Side-chain replacements in a nanobody against an Xre/MbcA/ParS-like antitoxin

The target was the antitoxin Xre/MbcA/ParS-like toxin-binding domain-containing protein from Nisaea, possibly a single domain of it.

Target sequence: MSGGDSQSAGRFQRVKERKELTPVAVRTIAGLFDLWQVPAKTAAKLMNVDEGTWAAMSDGSWQGVLSVDQLERTSSLVALYRDMKEALDEDEADCWVTTGNANGPFRGKAPVDVMALGGLPVIQAVRRHVKTLQPELVS

Starting nanobody, numbered sequentially along the chain: QVQLVESGGGLVQAGGSLRLSCAASGIIVEDYYMAWYRQDPGKQRALVARINSKGRTNYDDSVKGRFTISRDNAKNTVHLQMNSLKPEDTAVYYCNALNLDTLNAYWGQGTQVTVSS

All structures and binding effects described here were predicted by computation, and none was measured.

The first design, Asp101→Glu + Leu103→Val, was a far poorer predicted binder than the starting nanobody, which remained the template. In CDR3, Asp101 had formed a salt bridge with target Lys85, and Leu103 had packed against target Thr28, Leu32 and Tyr81. The shorter valine may have underfilled that site, but no reliable complex emerged to show it.

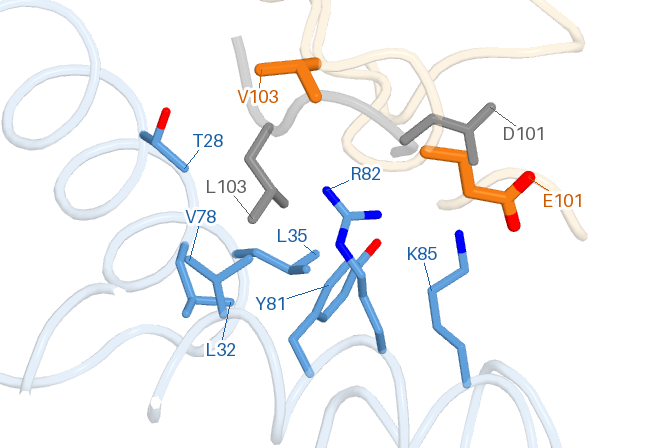
Leu103→Val + Asp101→Glu overlaid on the template pose near target Leu32, Tyr81 and Lys85, with old side chains gray, new ones orange and target residues blue. These views use one predicted model apiece and draw its polar contacts as dashes; the text goes by what most predictions agree on, which may be fewer bonds.

Ser53→Arg + Arg56→Asn, both in CDR2, left computed binding about the same and was not adopted. Position 53 exchanged hydrogen bonding to target Glu90 for a salt bridge, though near the like charge of target Lys85. Position 56 made the opposite exchange at target Asp91, so gain and loss may have cancelled.

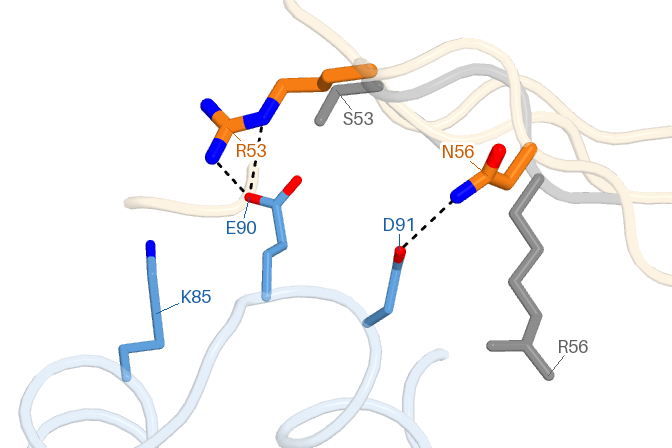
Ser53→Arg + Arg56→Asn beside target Lys85, Glu90 and Asp91.

With Ser53→Ile + Leu103→Phe, computed binding went down sharply, and no dependable pose was found. Isoleucine lacked the hydroxyl that serine had offered target Glu90, and phenylalanine may have been too bulky for the leucine site.

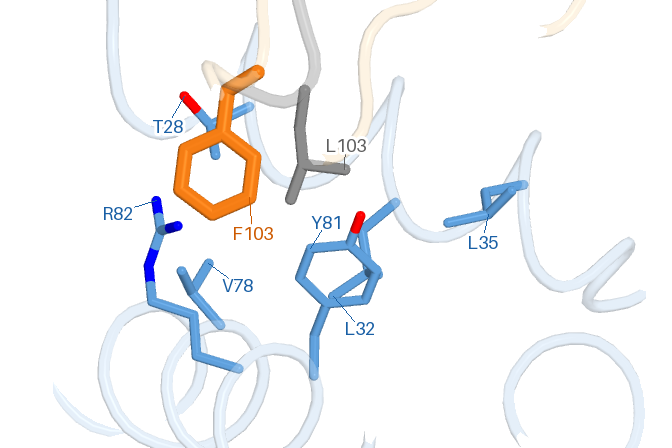
Leu103→Phe overlaid on the template pose near target Thr28, Leu32 and Tyr81.

Asn58→Val + Leu98→Ile was predicted to bind far more weakly. Asn58 in CDR2 had made no stable contact, whereas Leu98 in CDR3 had rested on target Gly31 and Leu35. Side-chain shape may have mattered there, but the placement of this design was too uncertain to tell.

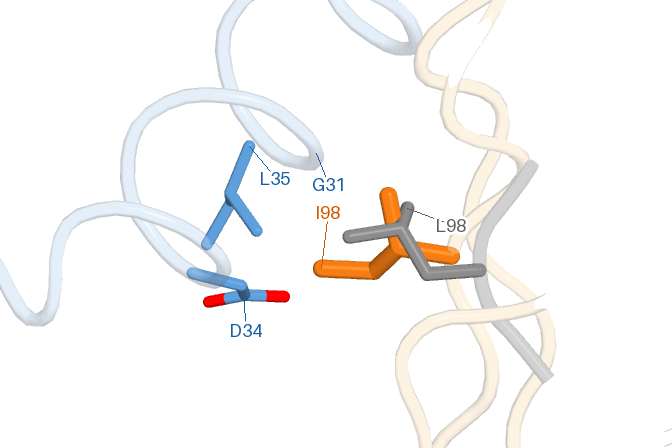
Leu98→Ile beside target Gly31, Asp34 and Leu35.

Arg50→Tyr + Thr102→Ser was predicted to be very harmful and gave no trustworthy complex. Arg50 in CDR2 had hydrogen-bonded to the backbone of target Asp34 and Leu35, an arrangement that tyrosine probably could not reproduce. Thr102 had only grazed target Thr28.

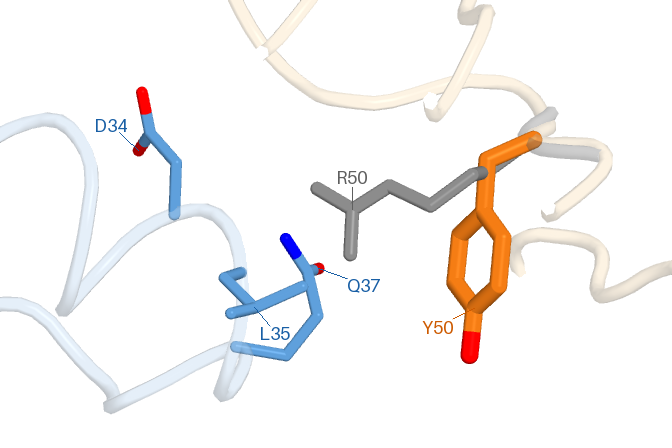
Arg50→Tyr overlaid on the template pose near target Asp34, Leu35 and Gln37.

Leu103→Gln + Asn104→Pro gave a much poorer predicted binder, again without a settled pose. Glutamine brought a polar amide to a largely hydrophobic site. Asn104 had scarcely reached target Arg27, but proline could have distorted the loop.

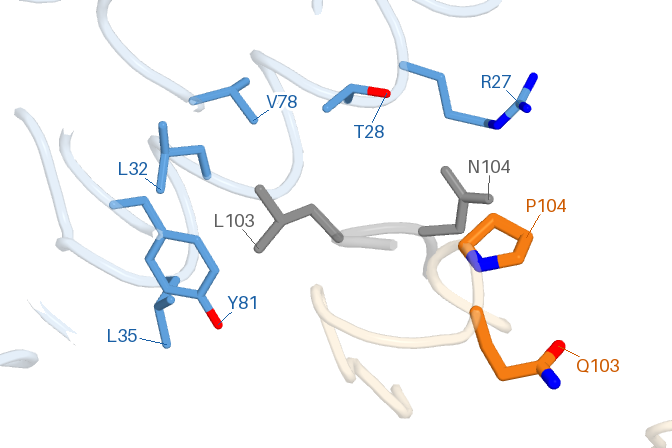
Leu103→Gln + Asn104→Pro overlaid on the template pose near target Arg27, Leu32 and Tyr81.

For Leu100→Trp + Leu103→Tyr, computed binding fell steeply and the pose was unresolved. Leu100 had bonded to target Tyr81 through its backbone, which tryptophan could in principle also do, making crowding at position 103 the likelier cause. The starting nanobody was still the template.

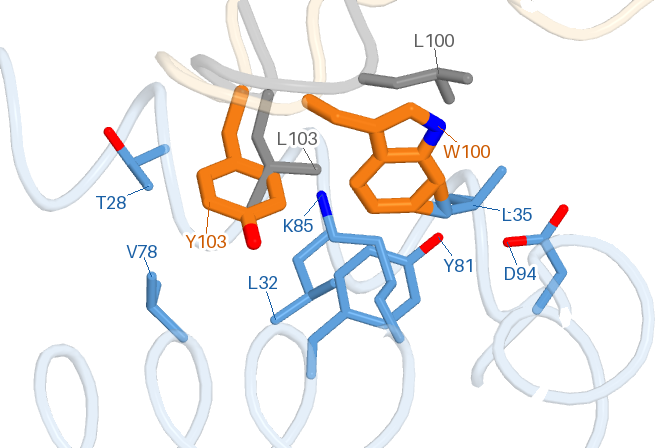
Leu103→Tyr + Leu100→Trp beside target Leu32, Tyr81 and Lys85.

Asn52→Arg + Asn104→Phe was predicted to bind more tightly and became the template. Asn52 had hydrogen-bonded to target Asp91, whereas the longer, positive arginine formed salt bridges with target Asp91 and Asp94 and lay against Glu90. Phe104 packed on target Val24 and Arg27, a surface that asparagine had hardly used. The binder's Leu103 also reached target Val78, and its Ala105 backbone bonded to target Arg27. Either replacement could have supplied the gain.

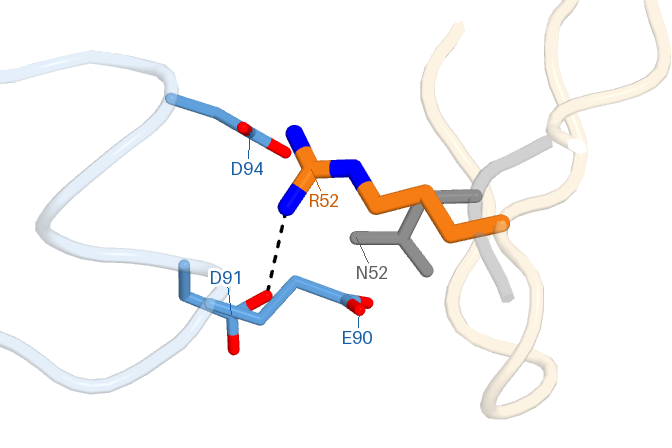
Asn52→Arg beside target Glu90, Asp91 and Asp94.

Arg52→Gln + Leu103→Ile was a far poorer predicted binder than this new template and could not be placed reliably. Neutral glutamine could not keep the salt bridges to target Asp91 and Asp94. Isoleucine, which branches closer to the backbone than leucine, may also have fitted badly.

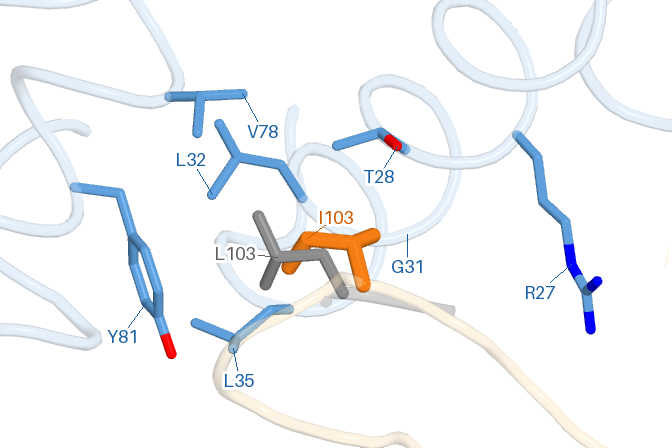
Leu103→Ile overlaid on the template pose near target Thr28, Leu32, Val78 and Tyr81.

Leu100→Trp + Asp101→Glu was predicted to be harmless but no improvement, so the template stood. Trp100 kept the backbone bond to target Tyr81 and added packing on Lys85. Glu101 made a backbone hydrogen bond with target Arg82, which Asp101 had only brushed in this template. Both replacements had appeared in much weaker predicted binders alongside changes to Leu103, so their tolerance here pointed to position 103 as the earlier problem.

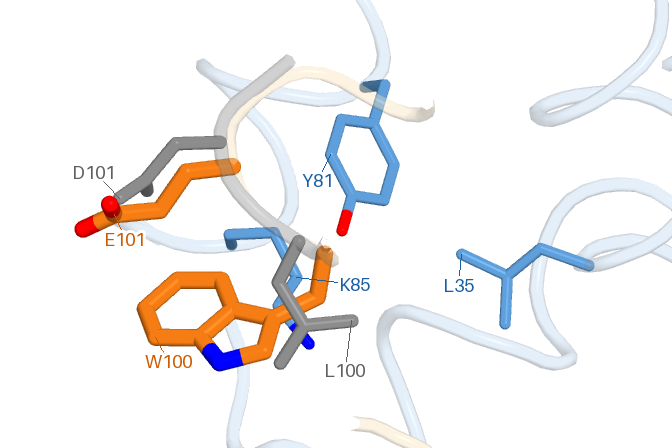
Leu100→Trp + Asp101→Glu beside target Leu35, Tyr81 and Lys85.

Ser53→Arg + Leu100→Ile was predicted to be helpful and was carried forward. Arg53 again turned a hydrogen bond with target Glu90 into a salt bridge, this time with Arg56 retained. Ile100 preserved the backbone bond to target Tyr81, added one to Lys85 and packed on Leu35. Charge pairing and closer packing were both plausible contributors.

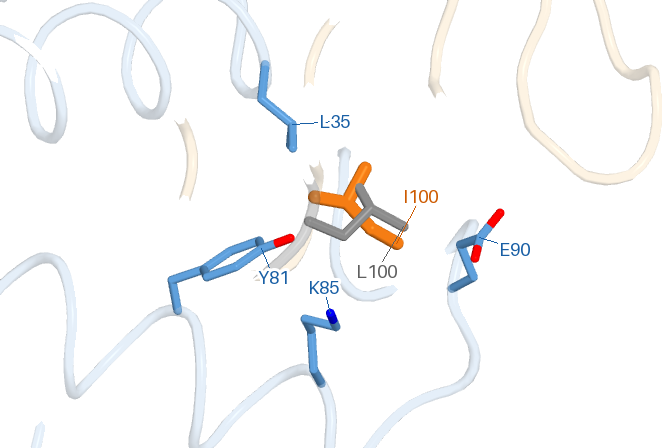
Leu100→Ile beside target Leu35, Tyr81, Lys85 and Glu90.

Computed binding went down greatly with Leu98→Phe + Tyr106→Val, which was set aside. Phe98 touched target Gly31 and Leu35 just as leucine had. Val106 lost the faint contact of tyrosine with target Arg27, and the backbone bond from the binder's Ala105 to that arginine disappeared. These modest changes did not explain so large a fall.

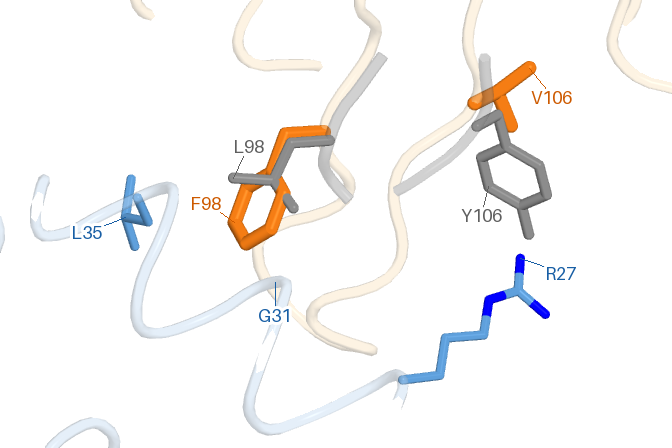
Leu98→Phe + Tyr106→Val beside target Arg27, Gly31 and Leu35.

Ala105→Lys + Tyr106→Asp was a better predicted binder and became the template. In place of alanine's backbone bond to target Arg27, Lys105 packed on target Gly31 and Asp34 and formed a salt bridge with the latter. Asp106, like tyrosine, only skimmed target Arg27, and the binder's Lys54 gained a salt bridge with target Asp89. The contacts suggested lysine as the main contributor, although it was not tested alone.

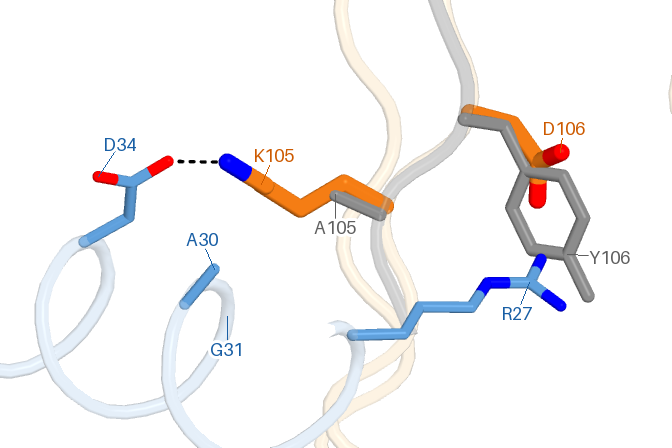
Ala105→Lys + Tyr106→Asp beside target Arg27, Gly31 and Asp34.

Asp101→Tyr + Leu103→Asn was predicted to bind much more weakly and yielded no credible pose. Tyrosine removed the charge that paired with target Lys85 in this template, while the small, polar asparagine was presumably a poor substitute against target Leu32, Val78 and Tyr81.

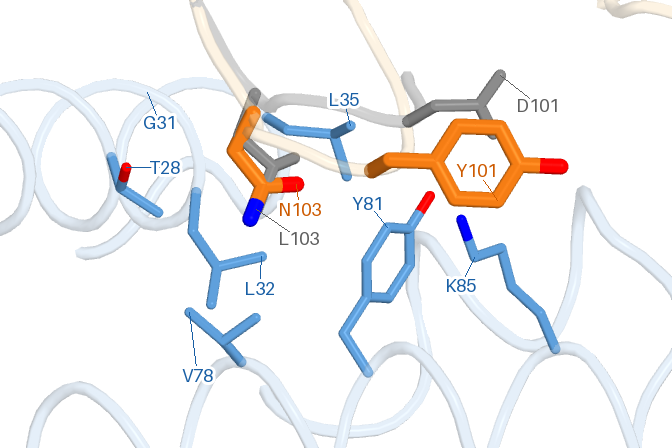
Leu103→Asn + Asp101→Tyr beside target Leu32, Val78, Tyr81 and Lys85.

Tyr33→Phe + Phe104→Ser lowered computed binding and was not kept. In CDR1, Phe33 still packed on target Leu35 and Glu90, but without a hydroxyl it lost the hydrogen bonds to Glu90 and Asp94. Ser104 gave up the packing on target Val24 and Arg27, and the binder's Arg52 lost its salt bridge with target Asp91. Both replacements removed contacts, so their effects could not be separated.

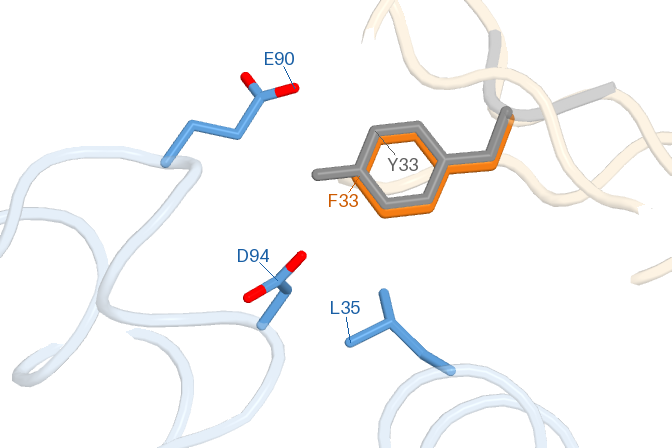
Tyr33→Phe beside target Leu35, Glu90 and Asp94.

Lys54→Asn + Lys105→Asn made little difference to computed binding, and the template was retained. The salt bridges to target Asp89 and Asp34 gave way to hydrogen bonds, from Asn54 to target Asp91 and from Asn105 to target Asp34 and, through the backbone, Arg27. These bonds, with small gains elsewhere, apparently compensated for the lost charges.

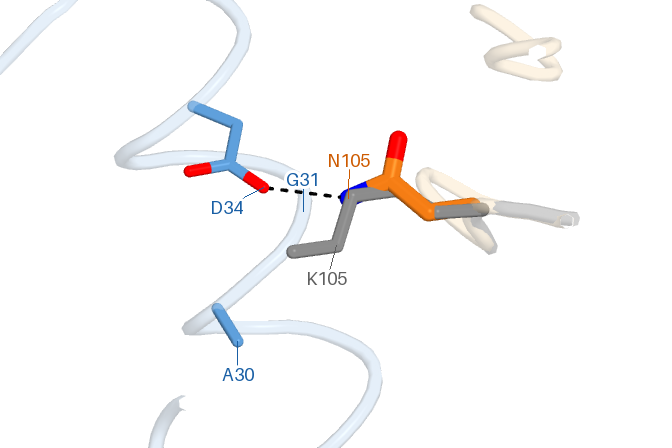
Lys105→Asn beside target Ala30, Gly31 and Asp34.

Leu98→Met + Leu103→His was predicted to be strongly harmful. Met98 kept the contact with target Leu35 and added Gly31. His103 touched target Gly31, Leu32 and Tyr81 but no longer Thr28 or Val78. The binder also lost the bond from Ile100 to target Tyr81 and the salt bridge from Asp101 to target Lys85, suggesting that CDR3 had become less well seated.

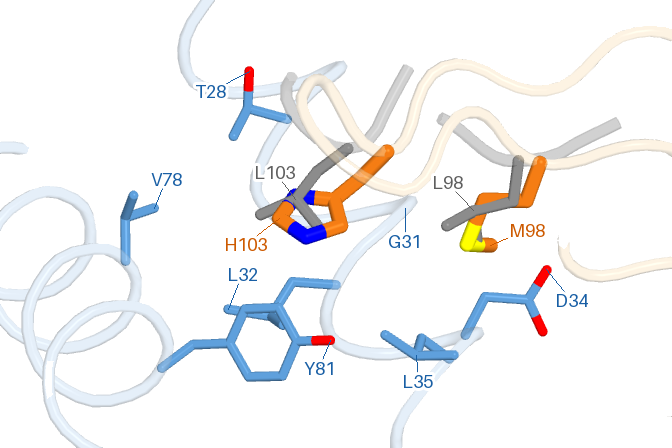
Leu103→His + Leu98→Met beside target Gly31, Leu32, Leu35 and Tyr81.

The best design overall therefore carried Asn52→Arg + Ser53→Arg + Leu100→Ile + Asn104→Phe + Ala105→Lys + Tyr106→Asp. It was a far better predicted binder than the starting nanobody, with a confidently modelled interface.

Final sequence: QVQLVESGGGLVQAGGSLRLSCAASGIIVEDYYMAWYRQDPGKQRALVARIRRKGRTNYDDSVKGRFTISRDNAKNTVHLQMNSLKPEDTAVYYCNALNIDTLFKDWGQGTQVTVSS

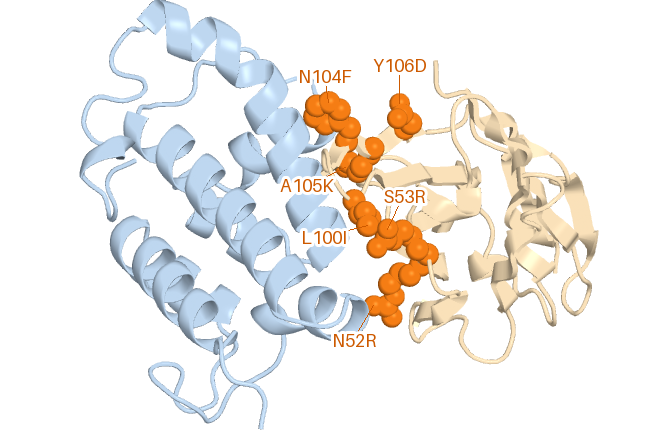
The final complex, with the target pale blue, the binder pale orange and side chains that differ from the start as orange spheres.

Taken together, the predictions favored a binder that met two kinds of surface. At the target's acidic stretch of Asp89, Glu90, Asp91 and Asp94, they favored arginines at binder positions 52, 53 and 56 and the hydroxyl-bearing ring of Tyr33, with Arg50 retained to bond to the backbone of target Asp34. At binder positions 54 and 105, hydrogen-bonding asparagines served about as well as lysines when exchanged together.

On the target's helical face around Val24, Thr28, Leu32, Leu35, Val78 and Tyr81, the predictions favored hydrophobic CDR3 side chains: leucine at 98 and 103, isoleucine at 100 and phenylalanine at 104, with an acidic residue at 101 near target Lys85. Above all, they argued against replacing Leu103 or Leu98. Every design that changed either was a far poorer predicted binder, even with the closely related isoleucine, although each also carried a second replacement.